Swapping residues in a minibinder against an anti-sigma factor antagonist

The target is an anti-sigma factor antagonist from Amycolatopsis suaedae.

Target sequence: MPMSHLACYSRADEEATVLVVSGDVDTVTAPALAGQIRARLTTPASTVVVDLDRVAFLGVSGLRVLISAYRQARRDGVDLRIAATSGRIRHYLTVAGLSPALR

Starting binder sequence: ESIFLQLLELGEKKYSPIFELFLDFLFMMSAGDSFEEFRKKNGISKEELKKLKKKFKKLFKEMNKEFDIEKIFN

Predicted complex (target, then binder):
Amino acid sequence: MPMSHLACYSRADEEATVLVVSGDVDTVTAPALAGQIRARLTTPASTVVVDLDRVAFLGVSGLRVLISAYRQARRDGVDLRIAATSGRIRHYLTVAGLSPALR
Amino acid sequence: ESIFLQLLELGEKKYSPIFELFLDFLFMMSAGDSFEEFRKKNGISKEELKKLKKKFKKLFKEMNKEFDIEKIFN
């Protein structure tokens, strides 16, 4: 059985910190994603972008992480945005109520 | 907040632990994935999938009493 994996890296992009996510976001990997996002929400950047363009699978556990992160960002005054060009992922995010975060 | 979040919270309370798996199933089917792709992704045997399909059919009926599942996932 193949092992789930998640890889993340950050880069600066003008006025934002961009967290690039690749691989699968499922029950096994979602906690790691949560930690990566949390770390960026505590930086001095006013905008954090979670880039999902390299994500192959986004499960409900990943959506829960994103919902929680979006709510925390709003409480902290951080502008959390989600980049996704995949129709599938954009649909999932819309179903989850995260359209306001979509760029 | 969102209807999806309400669905998730209700289902977790009443039908845990199967409810997250049920929602993953609904998302994958809505995206056009096959039952076989769902089975393989979750490490489920073919025999287990047959049992899960019966449980998911029941869950689908139960949740449609309070939510319009097809509208939420479309």
């Amino acid at each position: 059985m193949p092992m789930s994996h998640l890889a993340c890296y950050s880069r600066a992009d003008e006025e934002a910190t961009v967290l690039v996510v690749s691989g699968d976001v499922d029950t096994v990997t979602a906690p790691a994603l949560a930690g990566q996002i949390r770390a960026r929400l505590t930086t001095p950047a006013s905008t954090v972008v979670v880039d999902l363009d390299r994500v192959a699978f986004l499960g409900v556990s990943g959506l829960r992480v994103l919902i929680s992160a979006y709510r925390q960002a709003r409480r902290d005054g951080v502008d959390l945005r989600i980049a996704a060009t995949s129709g599938r992922i954009r649909h999932y995010l819309t179903v989850a109520g995260l359209s306001p975060a979509l760029r | 907040e969102s209807i999806f979040l309400q669905l998730l919270e209700l289902g977790e309370k009443k039908y845990s632990p199967i409810f997250e798996l049920f929602l993953d199933f609904l998302f994958m089917m809505s995206a056009g994935d096959s039952f076989e792709e769902f089975r393989k992704k979750n490490g489920i045997s073919k025999e287990e999938l047959k049992k899960l399909k019966k449980k998911f059919k029941k869950l689908f009926k139960e949740m449609n009493k309070e939510f319009d599942i097809e509208k939420i996932f479309n």

All structures and outcomes here come from computation, and none was measured in an experiment.

1. Is the L5E variant likely to gain or lose affinity for the target, compared with the starting binder, our first reference? Result: It is predicted to lose affinity. L5, in the binder's first helix, only grazes target R71. Glutamate forms a salt bridge with that arginine and lies against target I67, but the backbone hydrogen bond from binder F73 to target H91 disappears. The cost of placing a charge beside a hydrophobic residue may outweigh the new salt bridge.

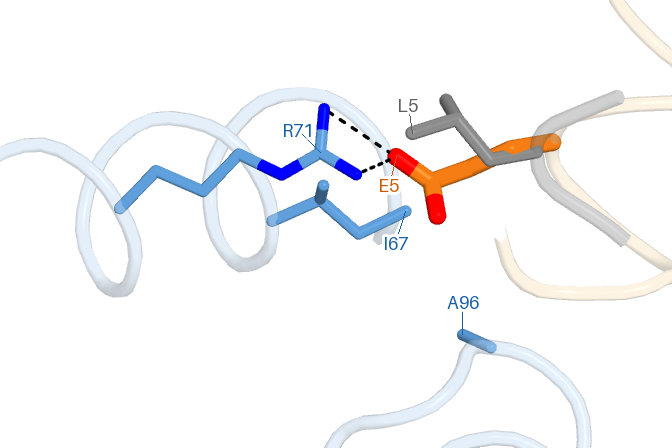
L5E near target I67, R71 and A96, with the old side chain in gray, the new one in orange and target residues in blue. Each close-up shows one of several predicted models, with close polar atoms joined by dashes; the discussion ignores those that don't recur across predictions.

2. Tighter or looser binding after F27Y? Result: Looser, in the model. F27, in the binder's second helix, rests against target V60, L63, Y92 and V95, and makes a backbone hydrogen bond to Y92. Tyrosine keeps only the Y92 packing and meets target R88 instead. Binder F4 and D24 pick up packing, but the salt bridge from binder D33 to target R88 and the bond from binder F73 to target H91 are lost. The added hydroxyl probably suits this hydrophobic patch poorly.

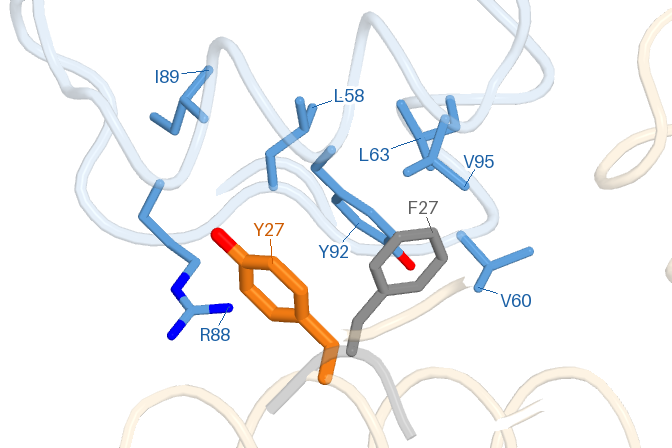
F27Y with target V60, L63, R88, Y92 and V95 among the residues drawn.

3. Would you expect F27L to help this binder engage the target? Result: Yes, it is predicted to help. Leucine keeps the contacts with target L63 and Y92, and trades V60 and V95 for G59. Some packing is lost elsewhere, but the binder's first helix and its lead-in gain polar contacts: S2 with the backbone of target V95, the L8 backbone with target R64, and E9 with target R71. A smaller side chain that is still hydrophobic may let the binder settle more comfortably. F27L is carried forward in the new reference.

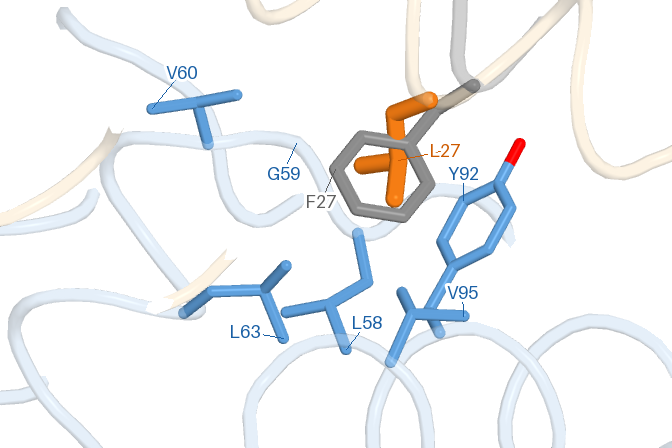
F27L beside target G59, V60, L63, Y92 and V95.

4. After L8V/E12F/E20F/D33P, does the binder hold the target more or less avidly? Result: Far less avidly, by prediction. The model cannot place this candidate on the target with confidence. In the reference, binder L8, E12 and E20 all contact target R64, the last through a salt bridge, while binder D33 pairs with target R88. Removing acidic partners from both arginines is a plausible cause, though no single swap can be blamed.

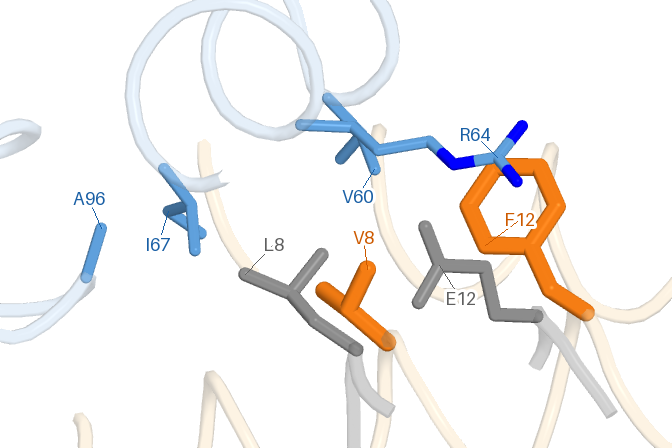
L8V and E12F near target V60, R64, I67 and A96.

5. Is L8W harmful or helpful to the complex with the target? Result: It is predicted to be very harmful. Binder L8, in the first helix, lies against target V60 and R64 and makes a backbone hydrogen bond to R64. Tryptophan touches the same residues but lacks that bond. Its large ring may be hard to accommodate here, although the contacts alone do not explain so large a drop.

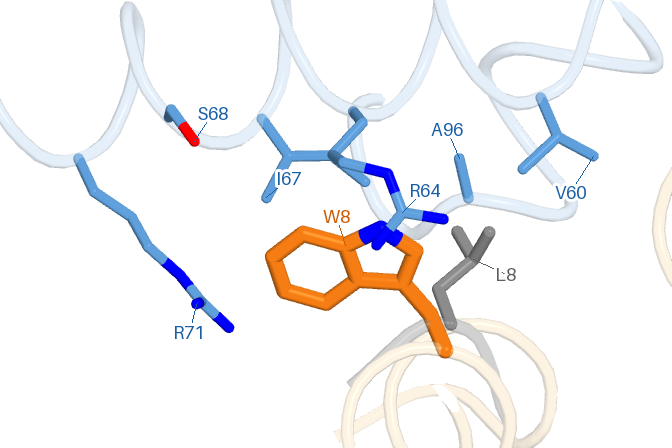
L8W with target V60, R64, I67 and R71 among its surroundings.

6. L5F/E20D/S30G/K41R: keep or toss, binding-wise? Result: Toss; predicted binding worsens. Binder F5 leaves target I67 for A96 and makes a backbone hydrogen bond with target V95. Binder D20 retains the salt bridge to target R64, and binder R41 adds one to target D24 while staying against F57. However, glycine at binder position 30 gives up the serine's hydrogen bonding to target H91, and binder L27 loses target L63. These losses may outweigh the gains, and glycine could also weaken the second helix.

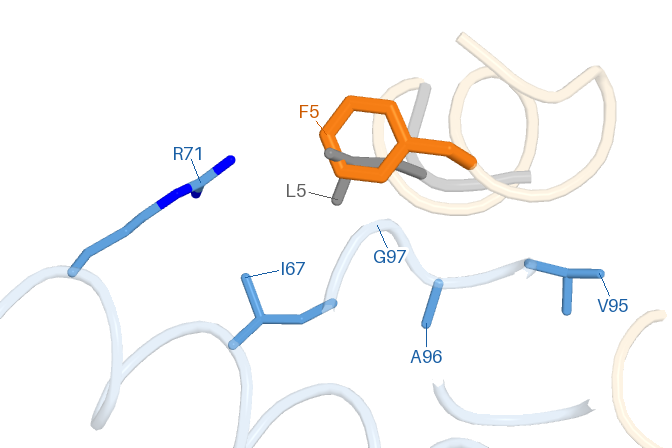
L5F near target I67, R71, V95 and A96.

7. Assess whether the A31S variant is likely to gain or lose affinity for the target. Result: Likely neither; predicted affinity holds about level. Binder A31, in the second helix, touches target Y92. Serine keeps that contact and adds hydrogen bonds to target R88 and Y92, while neighboring binder S30 loses its backbone bond to target H91. Gains and losses may simply cancel, since polar groups must shed water to pair up. The reference keeps A31.

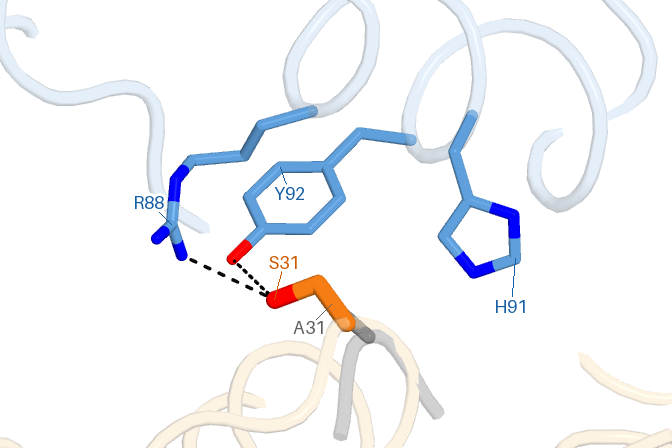
A31S beside target R88, H91 and Y92.

8. Tighter or looser binding after L27A? Result: Much looser, the prediction says. No dependable bound arrangement emerges. Alanine's methyl group is probably too short to fill the space that binder L27 occupies against target G59, L63 and Y92. Taken with the phenylalanine and tyrosine results, this suggests that the site prefers a medium-sized hydrophobic side chain.

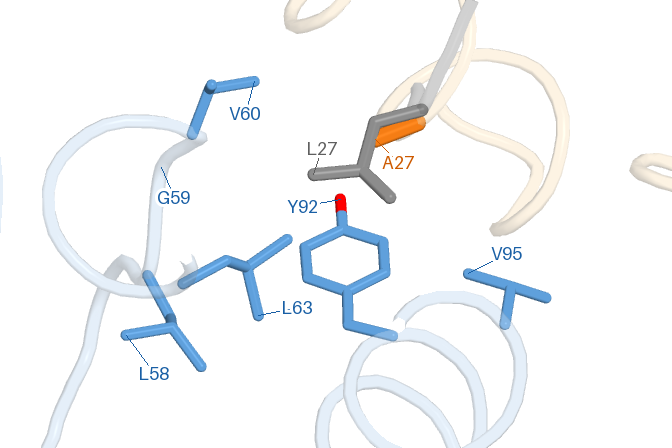
L27A with target G59, L63 and Y92 among the residues shown.

9. Would you expect S2W/L8K/G11T/K41F to help this binder engage the target? Result: No, it is predicted to hinder engagement severely. The model finds no convincing way to seat this candidate. In the reference, binder S2 bonds to the backbone of target V95, L8 rests on target V60 and R64, G11 just brushes target R64, and K41 lies against target F57. Lysine at binder position 8 could be repelled by target R64, but its effect cannot be separated from the others.

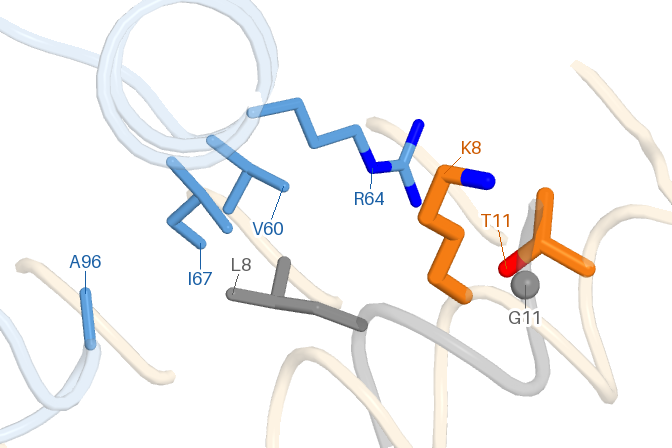
L8K and G11T near target V60, R64, I67 and A96.

10. After L5F/G11D/L23W/A31Y, does the binder hold the target more or less avidly? Result: Less avidly, as modelled. Binder F5 keeps target I67 and adds R71, and binder W23 sits against target V60, which leucine only skimmed. Binder Y31 trades target Y92 for G87, R88 and H91, with a hydrogen bond to the R88 backbone. Binder D11 finds no lasting partner. Binder S2, F4 and L27 also gain contacts, so the contacts do not account for the decline. Strain from the larger rings, or an unpaired charge, might contribute.

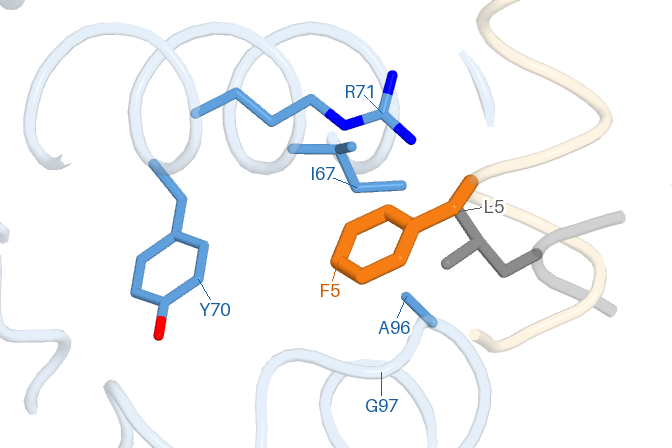
L5F with target I67, Y70, R71 and A96 nearby.

11. Is E20I harmful or helpful to the complex with the target? Result: Very harmful, according to the prediction. Binder E20, in the second helix, forms a salt bridge with target R64. Isoleucine cannot do so and makes only glancing contact with target V60 and R64. The backbone bond from binder L8 to target R64 goes too. The swap seems to surrender a charge pair without gaining useful packing.

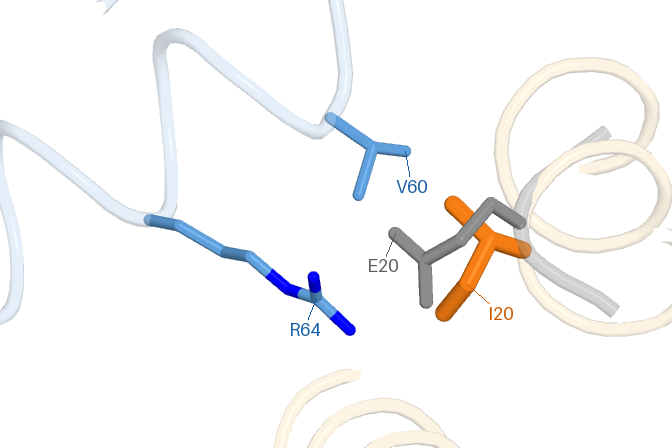
E20I beside target V60 and R64.

12. L27F/A31V/D33G/S34D: keep or toss, binding-wise? Result: Toss; predicted binding worsens sharply. The restored binder F27 touches target L63 and Y92 but not G59, and binder V31 adds target R88 to its Y92 contact. Glycine at binder loop position 33 drops the salt bridge to target R88, and the new D34 next door does not take it over. Binder K41 gains a salt bridge to target D26, but binder L5 loses target I67 and binder S30 loses its bonds to target H91. Undoing F27L probably contributes, alongside the lost polar contacts.

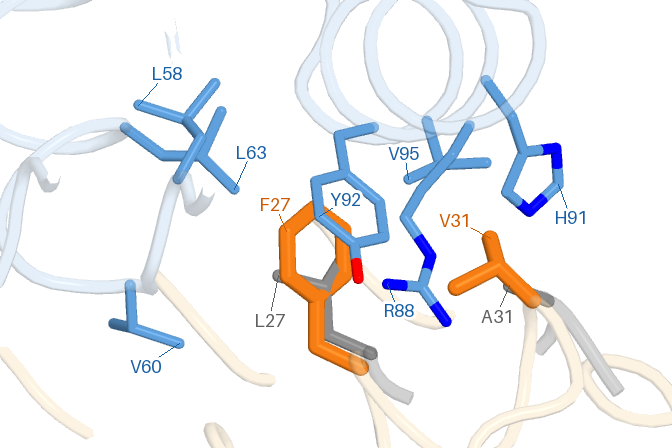
L27F and A31V near target L63, R88, H91, Y92 and V95.

13. Assess whether the D24Q variant is likely to gain or lose affinity for the target. Result: It is predicted to gain affinity. Binder D24, in the second helix, touches target V60 and hydrogen-bonds to its backbone. Glutamine does the same, so the contacts do not explain the gain. A neutral amide may be easier than a carboxylate to bury beside valine, and glutamine generally suits a helix better. D24Q joins F27L in the reference.

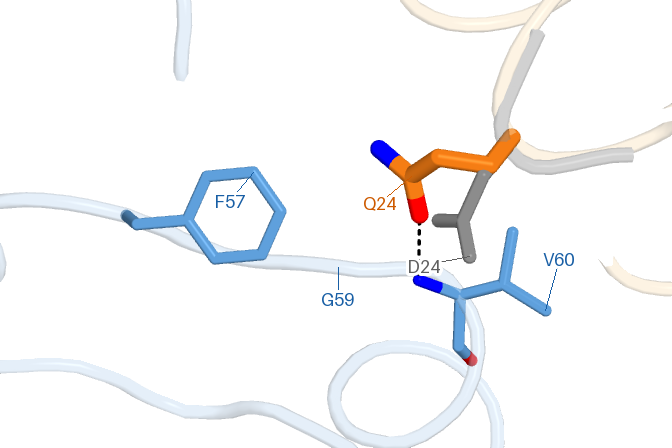
D24Q beside target F57, G59 and V60.

14. Tighter or looser binding after E20S? Result: Predicted to be looser. Serine at binder position 20 loses the salt bridge to target R64 and scarcely reaches target V60 or R64. As with isoleucine, the missing charge pair is a likely cost, though the penalty is milder here, perhaps because a small polar group tolerates exposure better. The reference keeps E20.

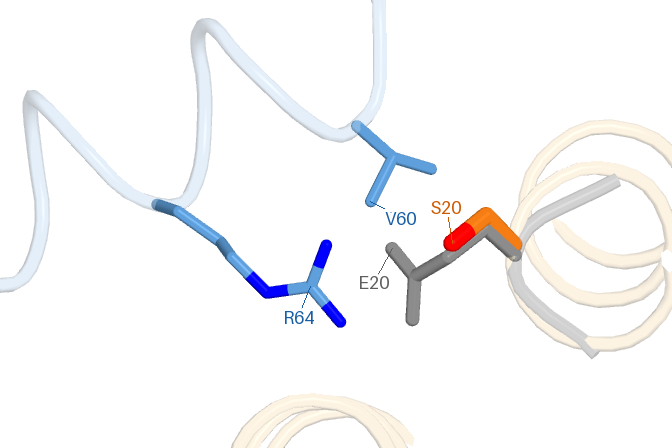
E20S next to target V60 and R64.

15. Would you expect F4V to help this binder engage the target? Result: No, it is predicted to hinder engagement. Binder F4, in the first helix, rests against target V95, and so does valine, leaving no lost contact to point to. The shorter side chain presumably covers less hydrophobic surface, and its branching near the backbone is less favorable in a helix.

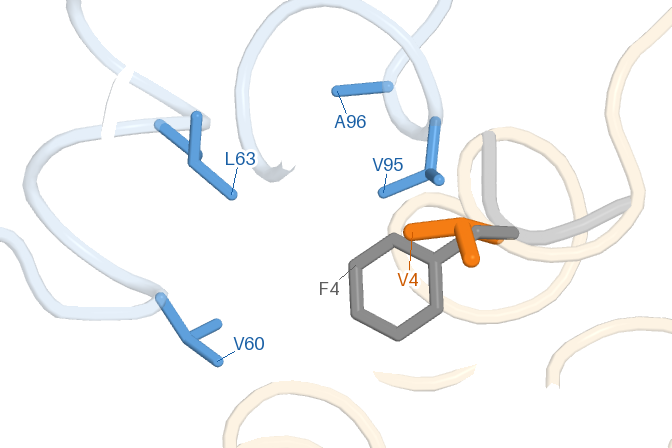
F4V near target V60, L63, V95 and A96.

16. After S16P/E20S/F35P/K41R, does the binder hold the target more or less avidly? Result: More avidly, the model indicates. Binder R41, in the third helix, keeps target F57 and adds a salt bridge to target D24, while binder S20 gives up the one to target R64. Binder positions 16, in a loop, and 35, in the third helix, have no stable target contact before or after, so the prolines may act through the binder's shape. Binder F4 gains target V60 and L63, and binder S2 moves its backbone partner from target V95 to A96. The links from binder L8's backbone to target R64 and from binder E9 to target R71 are lost. E20S alone was unfavorable and K41R also appeared in a losing candidate, so the credit belongs to the combination. All four swaps are carried forward.

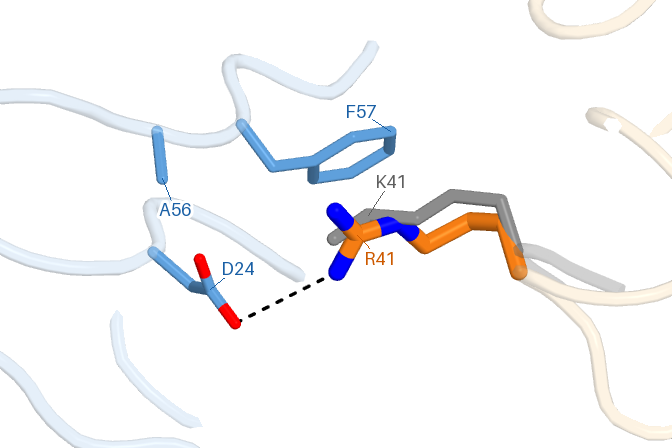
K41R beside target D24, A56 and F57.

The best design overall carries S16P/E20S/D24Q/F27L/F35P/K41R. It is predicted to bind far better than the starting binder, with a confidently modelled interface.

Final binder sequence: ESIFLQLLELGEKKYPPIFSLFLQFLLMMSAGDSPEEFRKRNGISKEELKKLKKKFKKLFKEMNKEFDIEKIFN

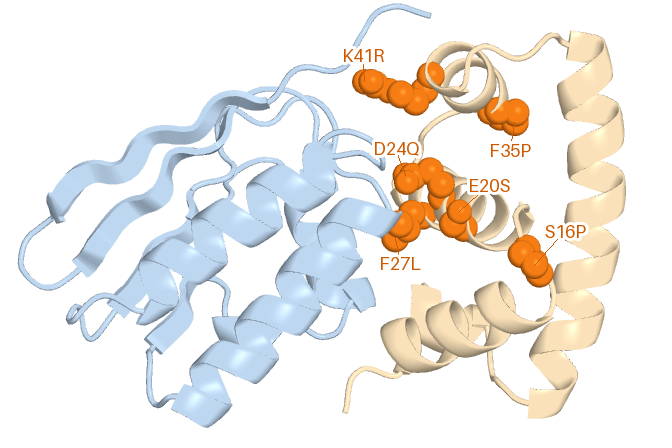
The final complex, with the target in pale blue, the binder in pale orange and side chains that differ from the start as orange spheres.

The predictions favor hydrophobic coverage of the target surface formed by V60, L63, I67, Y92, V95 and A96. On the binder, that means phenylalanine rather than valine at position 4, leucine at 5 and 8, and leucine at 27, where an aromatic ring does less well and alanine does much worse. At binder position 24, they prefer neutral glutamine, bonded to the backbone of target V60.

Around that patch, the favored design supplies polar partners: binder E9 and E12 for target R64, binder E1 for target R74, binder D33 for target R88, binder S30 for target H91, and binder R41 for target D24 and F57. Most of these were not tested singly. Glutamate at binder position 20 beats the single replacements tried, yet serine works there within the final combination.

The predictions argue against glutamate at binder position 5, tryptophan at 8, isoleucine at 20 and tyrosine or alanine at 27. They also caution against stripping acidic partners from target R64 and R88 together, and against assuming that extra contacts will raise predicted affinity.